A cysteine lies on a helical face of the target, an HPt domain-containing protein from Rhodobacterales, amid charged and nonpolar side chains. The binder modelled against this face is a helical miniprotein of 63 residues. All structures and binding effects described here are computed predictions, and none has been measured.

Target sequence: MTAPARPARPDAAAARSSIADALAGMRRDFCAGLDARICRIETARLALGSDTEAALESLQFEAHRICGVAGSLGLDDVSVEARALEDDVMQIERKPLSTEAQAALNARVERFLDLLEDHLTEI

Starting binder sequence: SAAELRERAAERVYRVLKHFVYRVLPESMQPEVIAMLRRQPGRDVDEQLAEVRQMGAEARRAA

Structure prediction before any mutation:
Amino acid sequence: MTAPARPARPDAAAARSSIADALAGMRRDFCAGLDARICRIETARLALGSDTEAALESLQFEAHRICGVAGSLGLDDVSVEARALEDDVMQIERKPLSTEAQAALNARVERFLDLLEDHLTEI
Amino acid sequence: SAAELRERAAERVYRVLKHFVYRVLPESMQPEVIAMLRRQPGRDVDEQLAEVRQMGAEARRAA
């Protein structure tokens, strides 16, 4: 049986269009899946006062994962803000947060969640 | 304030849980499950997510 007869070489424009479509689909799937991630980040943020170390670890984990995936998918605004949140969390010493540190971190998280929610509602 | 933060977080979680229900469950189940989520605070989010996922899996098997 001979090899299947498909076009010998699809042109570069057709190949780029197919890749762009696949990436767009992956971006839509990632953004649709942000609902569960937003919930976990809110839960972690509310625990900052009562279980600070676990809350910081959860925030770091979620931000790290989002940063990597968003960067790979060309969602640069999400990746940049996820990186900024991860950096803030990594610089915090594992001790009770001062009022100033808590307010600054909450403001960072609020901006990040607003951004994620904006992407959640896009198609 | 801490109370304002909790209230805003609960509102966001409710909006997002609704989106999750729309994404995971058949349309016929959505109004009843959304009403159920409205009666429960945003506490136990992981349990709520797992419960809705289980409902979706059961609906797919029953269909």

## Round 1: Arg23

The first substitution is glutamate in place of Arg23, a residue of binder helix 1 that forms a salt bridge with target Asp35 and a hydrogen bond to the backbone of target Ala32. For this variant, the predicted strength of binding shrinks, and the starting design stays. Glu23 finds no steady partner, and binder His19 loses its hydrogen bond to Asp35. That aspartate probably repels the new negative charge.

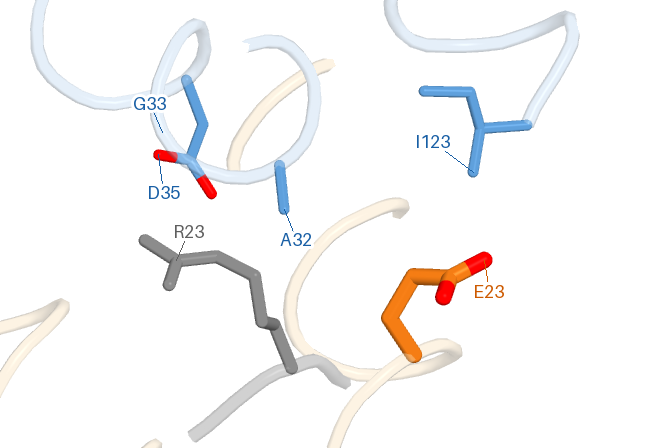
Glutamate (orange) in place of Arg23 (gray), with target Ala32, Gly33, Asp35 and Ile123 in blue. Dashes in these pictures mark polar contacts in a single prediction; the description keeps to bonds found in a majority of the models.

## Round 2: Arg15

Leucine goes in place of Arg15, which pairs with target Glu117 from helix 1. Against the best design so far, the variant is at a large disadvantage in predicted binding and is dropped. It cannot be placed reliably on the target. Leucine has no charge to offer Glu117, so the missing salt bridge is the likely cause.

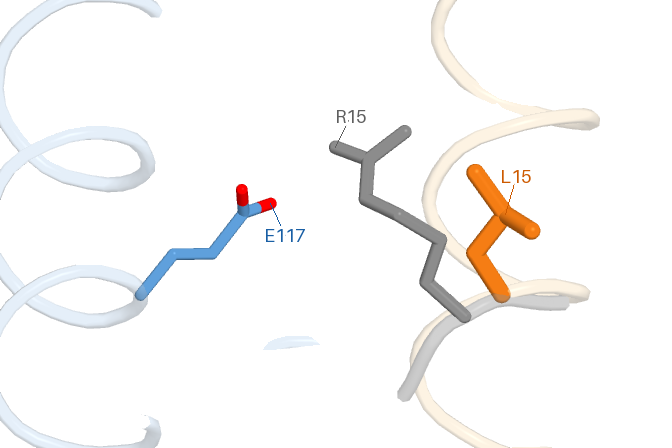
Leucine in place of Arg15, with target Glu117.

## Round 3: Arg12

This round tests isoleucine in place of Arg12 on helix 1. The arginine lies against target Ile38 and Leu113, hydrogen-bonds to the latter's backbone, and forms salt bridges with target Glu42, Glu110, Asp114 and Glu117. The computed binding verdict is far worse, so Arg12 stays. No dependable bound arrangement emerges, presumably because a short, branched hydrocarbon can neither balance this acidic cluster nor donate hydrogen bonds.

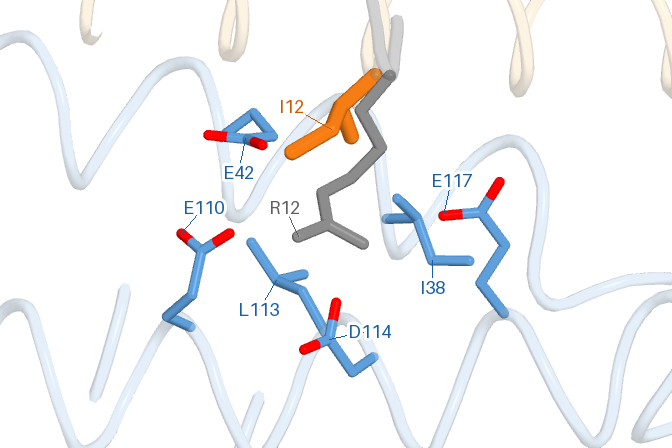
Isoleucine in place of Arg12, laid onto the earlier design's pose, with target Ile38, Glu42, Glu110, Leu113, Asp114 and Glu117.

## Round 4: Val45

Proline goes in place of Val45, which rests on target Cys39 from helix 3. The modelled strength of binding grows, and this variant becomes the best design so far. Pro45 keeps the cysteine contact. Binder Arg12 and Leu49 gain packing against target Asp114 and Asp35, respectively, while binder Val16 leaves Cys39 and His19 loses its bond to Asp35. Proline often suits the beginning of a helix, and its rigidity may adjust how the binder sits.

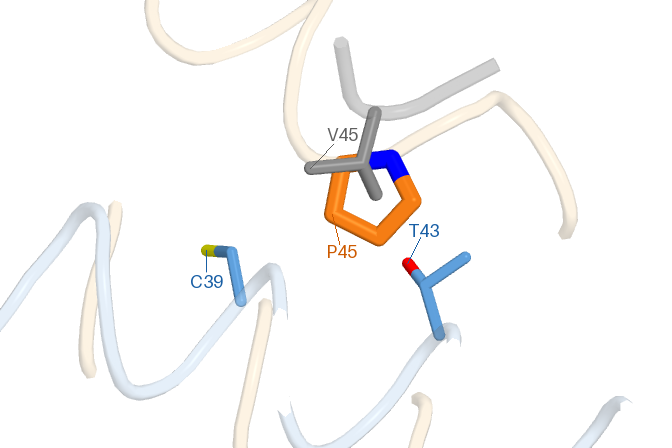
Proline in place of Val45, with target Cys39 and Thr43.

## Round 5: Ala3

Aspartate goes in place of Ala3, a helix 1 residue with no lasting target contact. In predicted binding the variant ties with the best design so far, which is retained. Asp3 also has no partner, which probably explains the tie.

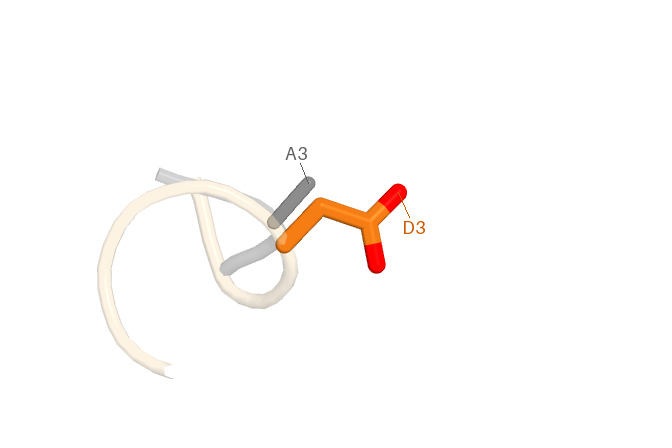
Aspartate in place of Ala3, with no target residue near enough to draw.

## Round 6: Leu49

The substitution is tyrosine in place of Leu49, which sits on helix 3 against target Asp35 and Ala36. The computed binding verdict is steady, and leucine stays. Tyr49 keeps those contacts, reaches target Cys39 and hydrogen-bonds to Asp35, while binder Asp44 and Asp46 bond to target Thr43 and the Arg40 backbone, respectively. The cost of stripping water from these polar groups may cancel the gain.

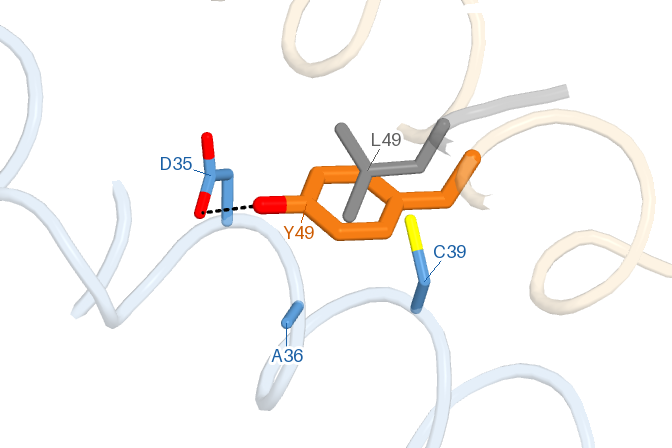
Tyrosine in place of Leu49, with target Asp35, Ala36 and Cys39.

## Round 7: Asp46

Helix 3 receives leucine in place of Asp46, which only grazes target Ala36, Cys39 and Arg40. The expected strength of binding grows, and the substitution is carried forward. The leucine settles against those same residues. The alanine, the cysteine and the arginine's hydrocarbon stem probably offer a surface better suited to a nonpolar side chain than to a carboxylate.

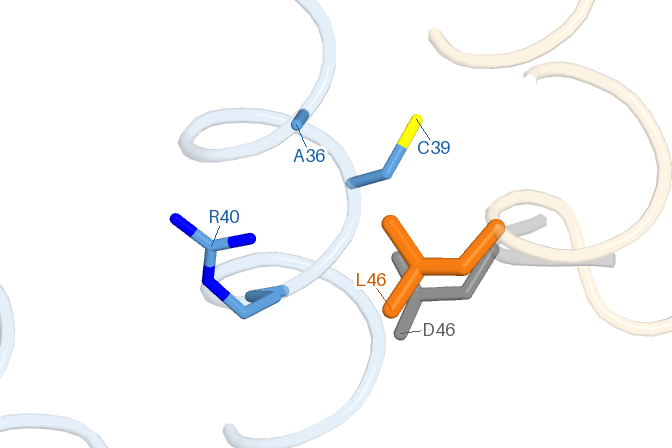
Leucine in place of Asp46, with target Ala36, Cys39 and Arg40.

## Round 8: Glu58

Arginine goes in place of Glu58, a helix 3 residue without a steady target partner. The advantage in predicted binding goes to the best design so far, which stands. Arg58 likewise stays off the target, and binder Arg23 loses its packing against target Ala32. The contacts do not clearly explain the decline.

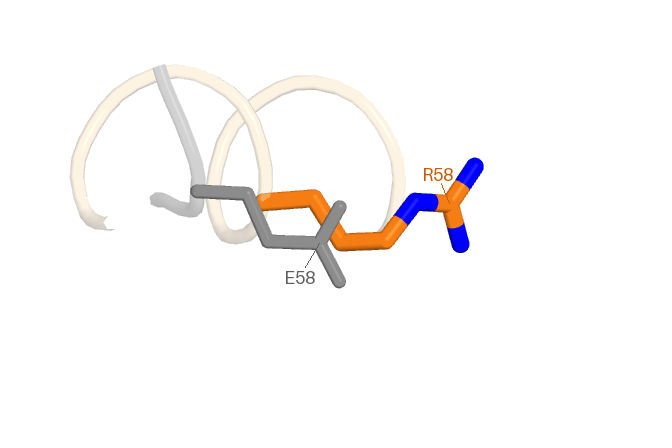
Arginine in place of Glu58, with no target residue in drawing range.

## Round 9: Phe20

This round puts leucine in place of Phe20, which at this stage just brushes target Asp35 from helix 1. The modelled binding verdict is an improvement, and Leu20 is kept. It too only brushes Asp35, but binder Arg53 gains a salt bridge there. Binder Ala9 takes over from Val13 against target Glu42, and binder Leu49 reaches target Cys39. The smaller side chain may help indirectly by letting the helices resettle.

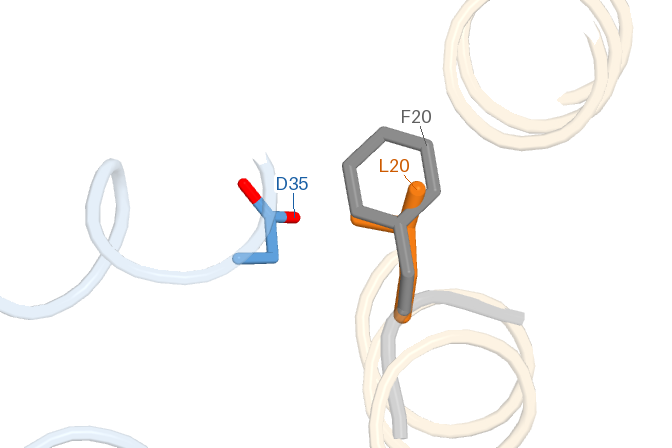
Leucine in place of Phe20, with target Asp35.

## Round 10: Val16

Tyrosine goes in place of Val16, a helix 1 residue nestled against target Asp35, Ile38 and Leu120. The predicted strength of binding shrinks sharply, and valine stays. The variant has no convincing docked position, which suggests that the space is too tight for an aromatic ring.

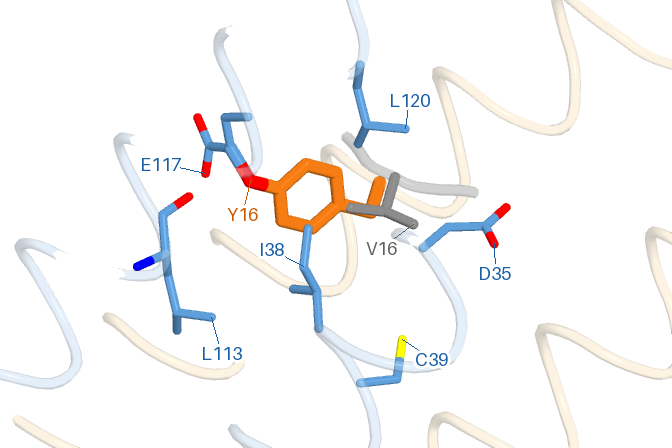
Tyrosine in place of Val16, with target Asp35, Ile38, Cys39, Leu113, Glu117 and Leu120.

## Round 11: Leu5

The substitution is tryptophan in place of Leu5, a helix 1 residue that now leans on target Asn106. Computed binding ties with the best design so far, so leucine remains. Trp5 spreads over target Arg45, Asn106 and Glu110, but binder Arg8 loses its salt bridge to Glu110. The gain and loss may offset each other.

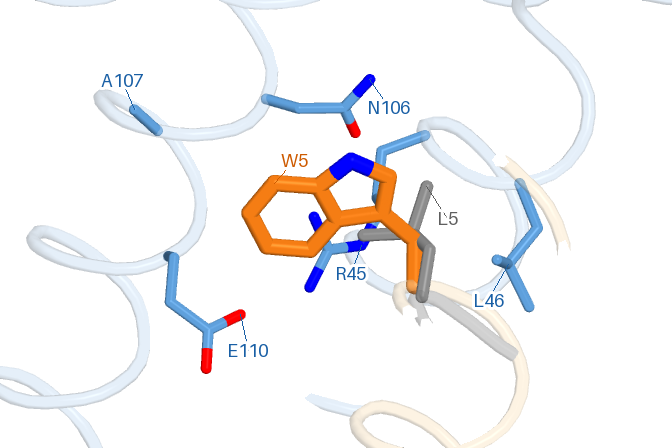
Tryptophan in place of Leu5, with target Arg45, Leu46, Asn106, Ala107 and Glu110.

## Round 12: Met36

Glutamate goes in place of Met36, which lies on helix 2 and makes no stable target contact. The predicted binding verdict is unchanged, and the substitution is not kept. Glu36 is equally unengaged, consistent with a position outside the interface.

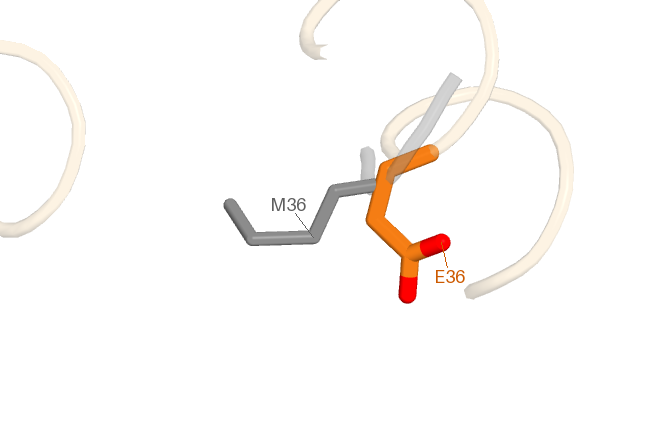
Glutamate in place of Met36, with no target residue close enough to show.

## Round 13: Leu5

This round tries glutamate in place of Leu5, the neighbor of target Asn106. The modelled strength of binding persists, and leucine is retained. Glu5 hydrogen-bonds to Asn106, apparently an even trade for the packing it replaces.

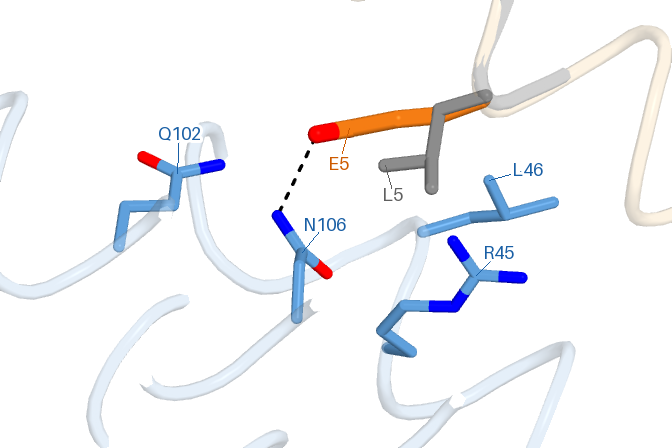
Glutamate in place of Leu5, with target Arg45, Leu46, Gln102 and Asn106.

## Round 14: Leu5

Aspartate goes in place of Leu5, again starting from the contact with target Asn106. Predicted binding is level with the best design so far, which stays. Asp5 forms a salt bridge with target Arg45 instead. This position probably lies at the wet rim of the interface, where one contact is worth about as much as another.

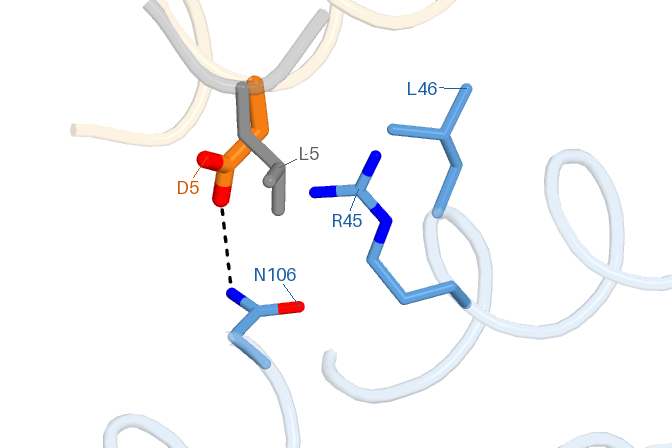
Aspartate in place of Leu5, with target Arg45, Leu46 and Asn106.

## Round 15: Arg6

Helix 1 receives phenylalanine in place of Arg6, which scarcely reaches target Leu46. The computed binding verdict is steady, and arginine remains. Phe6 makes the same glancing contact, so its ring probably buries too little surface to matter.

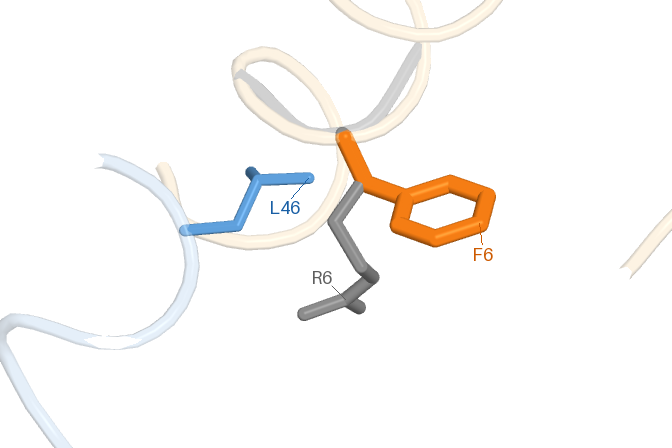
Phenylalanine in place of Arg6, with target Leu46.

## Round 16: His19

Tryptophan goes in place of His19, which lies on helix 1 against target Leu120 and Thr121. The expected strength of binding holds, and histidine stays. Trp19 keeps those contacts, adds target Ala32, Asp35 and Ile123, and hydrogen-bonds to the Leu120 backbone. The contacts do not explain why this broader footprint brings no benefit.

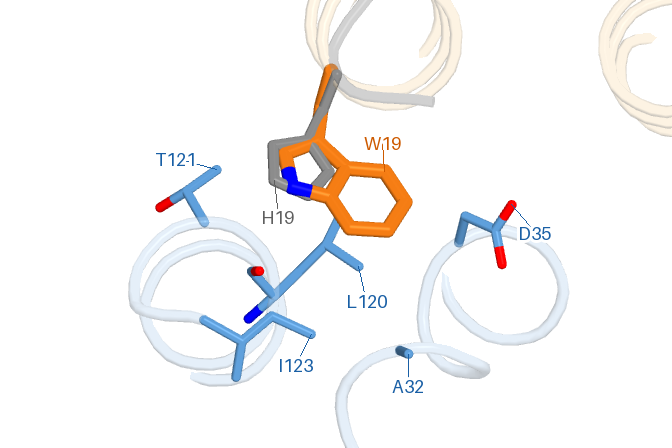
Tryptophan in place of His19, with target Ala32, Asp35, Leu120, Thr121 and Ile123.

## The resulting design

The best design overall has leucine in place of Phe20, proline in place of Val45 and leucine in place of Asp46. Its predicted binding is far better than that of the start, and its interface is modelled with confidence.

Final binder sequence: SAAELRERAAERVYRVLKHLVYRVLPESMQPEVIAMLRRQPGRDPLEQLAEVRQMGAEARRAA

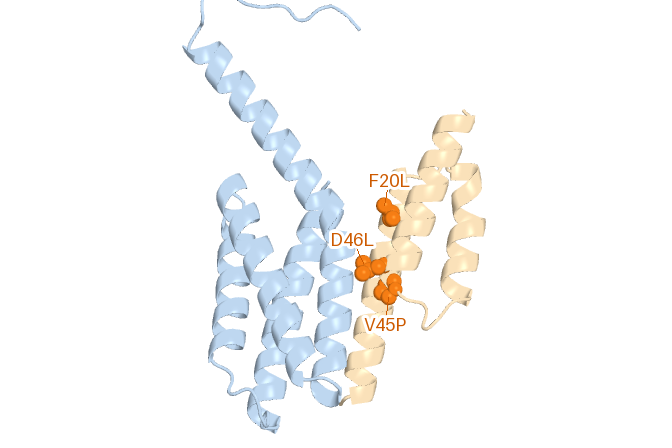
The whole final complex, with the target pale blue, the binder pale orange, and binder Leu20, Pro45 and Leu46 as orange spheres.

The predictions favor a binder whose first helix presents Arg12 to the target's acidic cluster of Glu42, Glu110, Asp114 and Glu117, with Arg15 also meeting Glu117. Beside them, a compact nonpolar Val16 fits against target Ile38 and Leu120. On helix 3, they favor nonpolar side chains over target Ala36 and Cys39: proline at binder position 45, leucine at 46, and leucine or tyrosine at 49. Leucine is preferred to phenylalanine at binder position 20, where it accompanies a salt bridge from Arg53 to target Asp35.

The predictions disfavor aliphatic replacements for binder Arg12 or Arg15, a bulky ring at position 16, an acid at 23 near target Asp35 and, for unclear reasons, arginine at 58. Binder positions 3, 5, 6, 19 and 36 tolerate the substitutions tried, and added contacts alone do not ensure stronger predicted binding.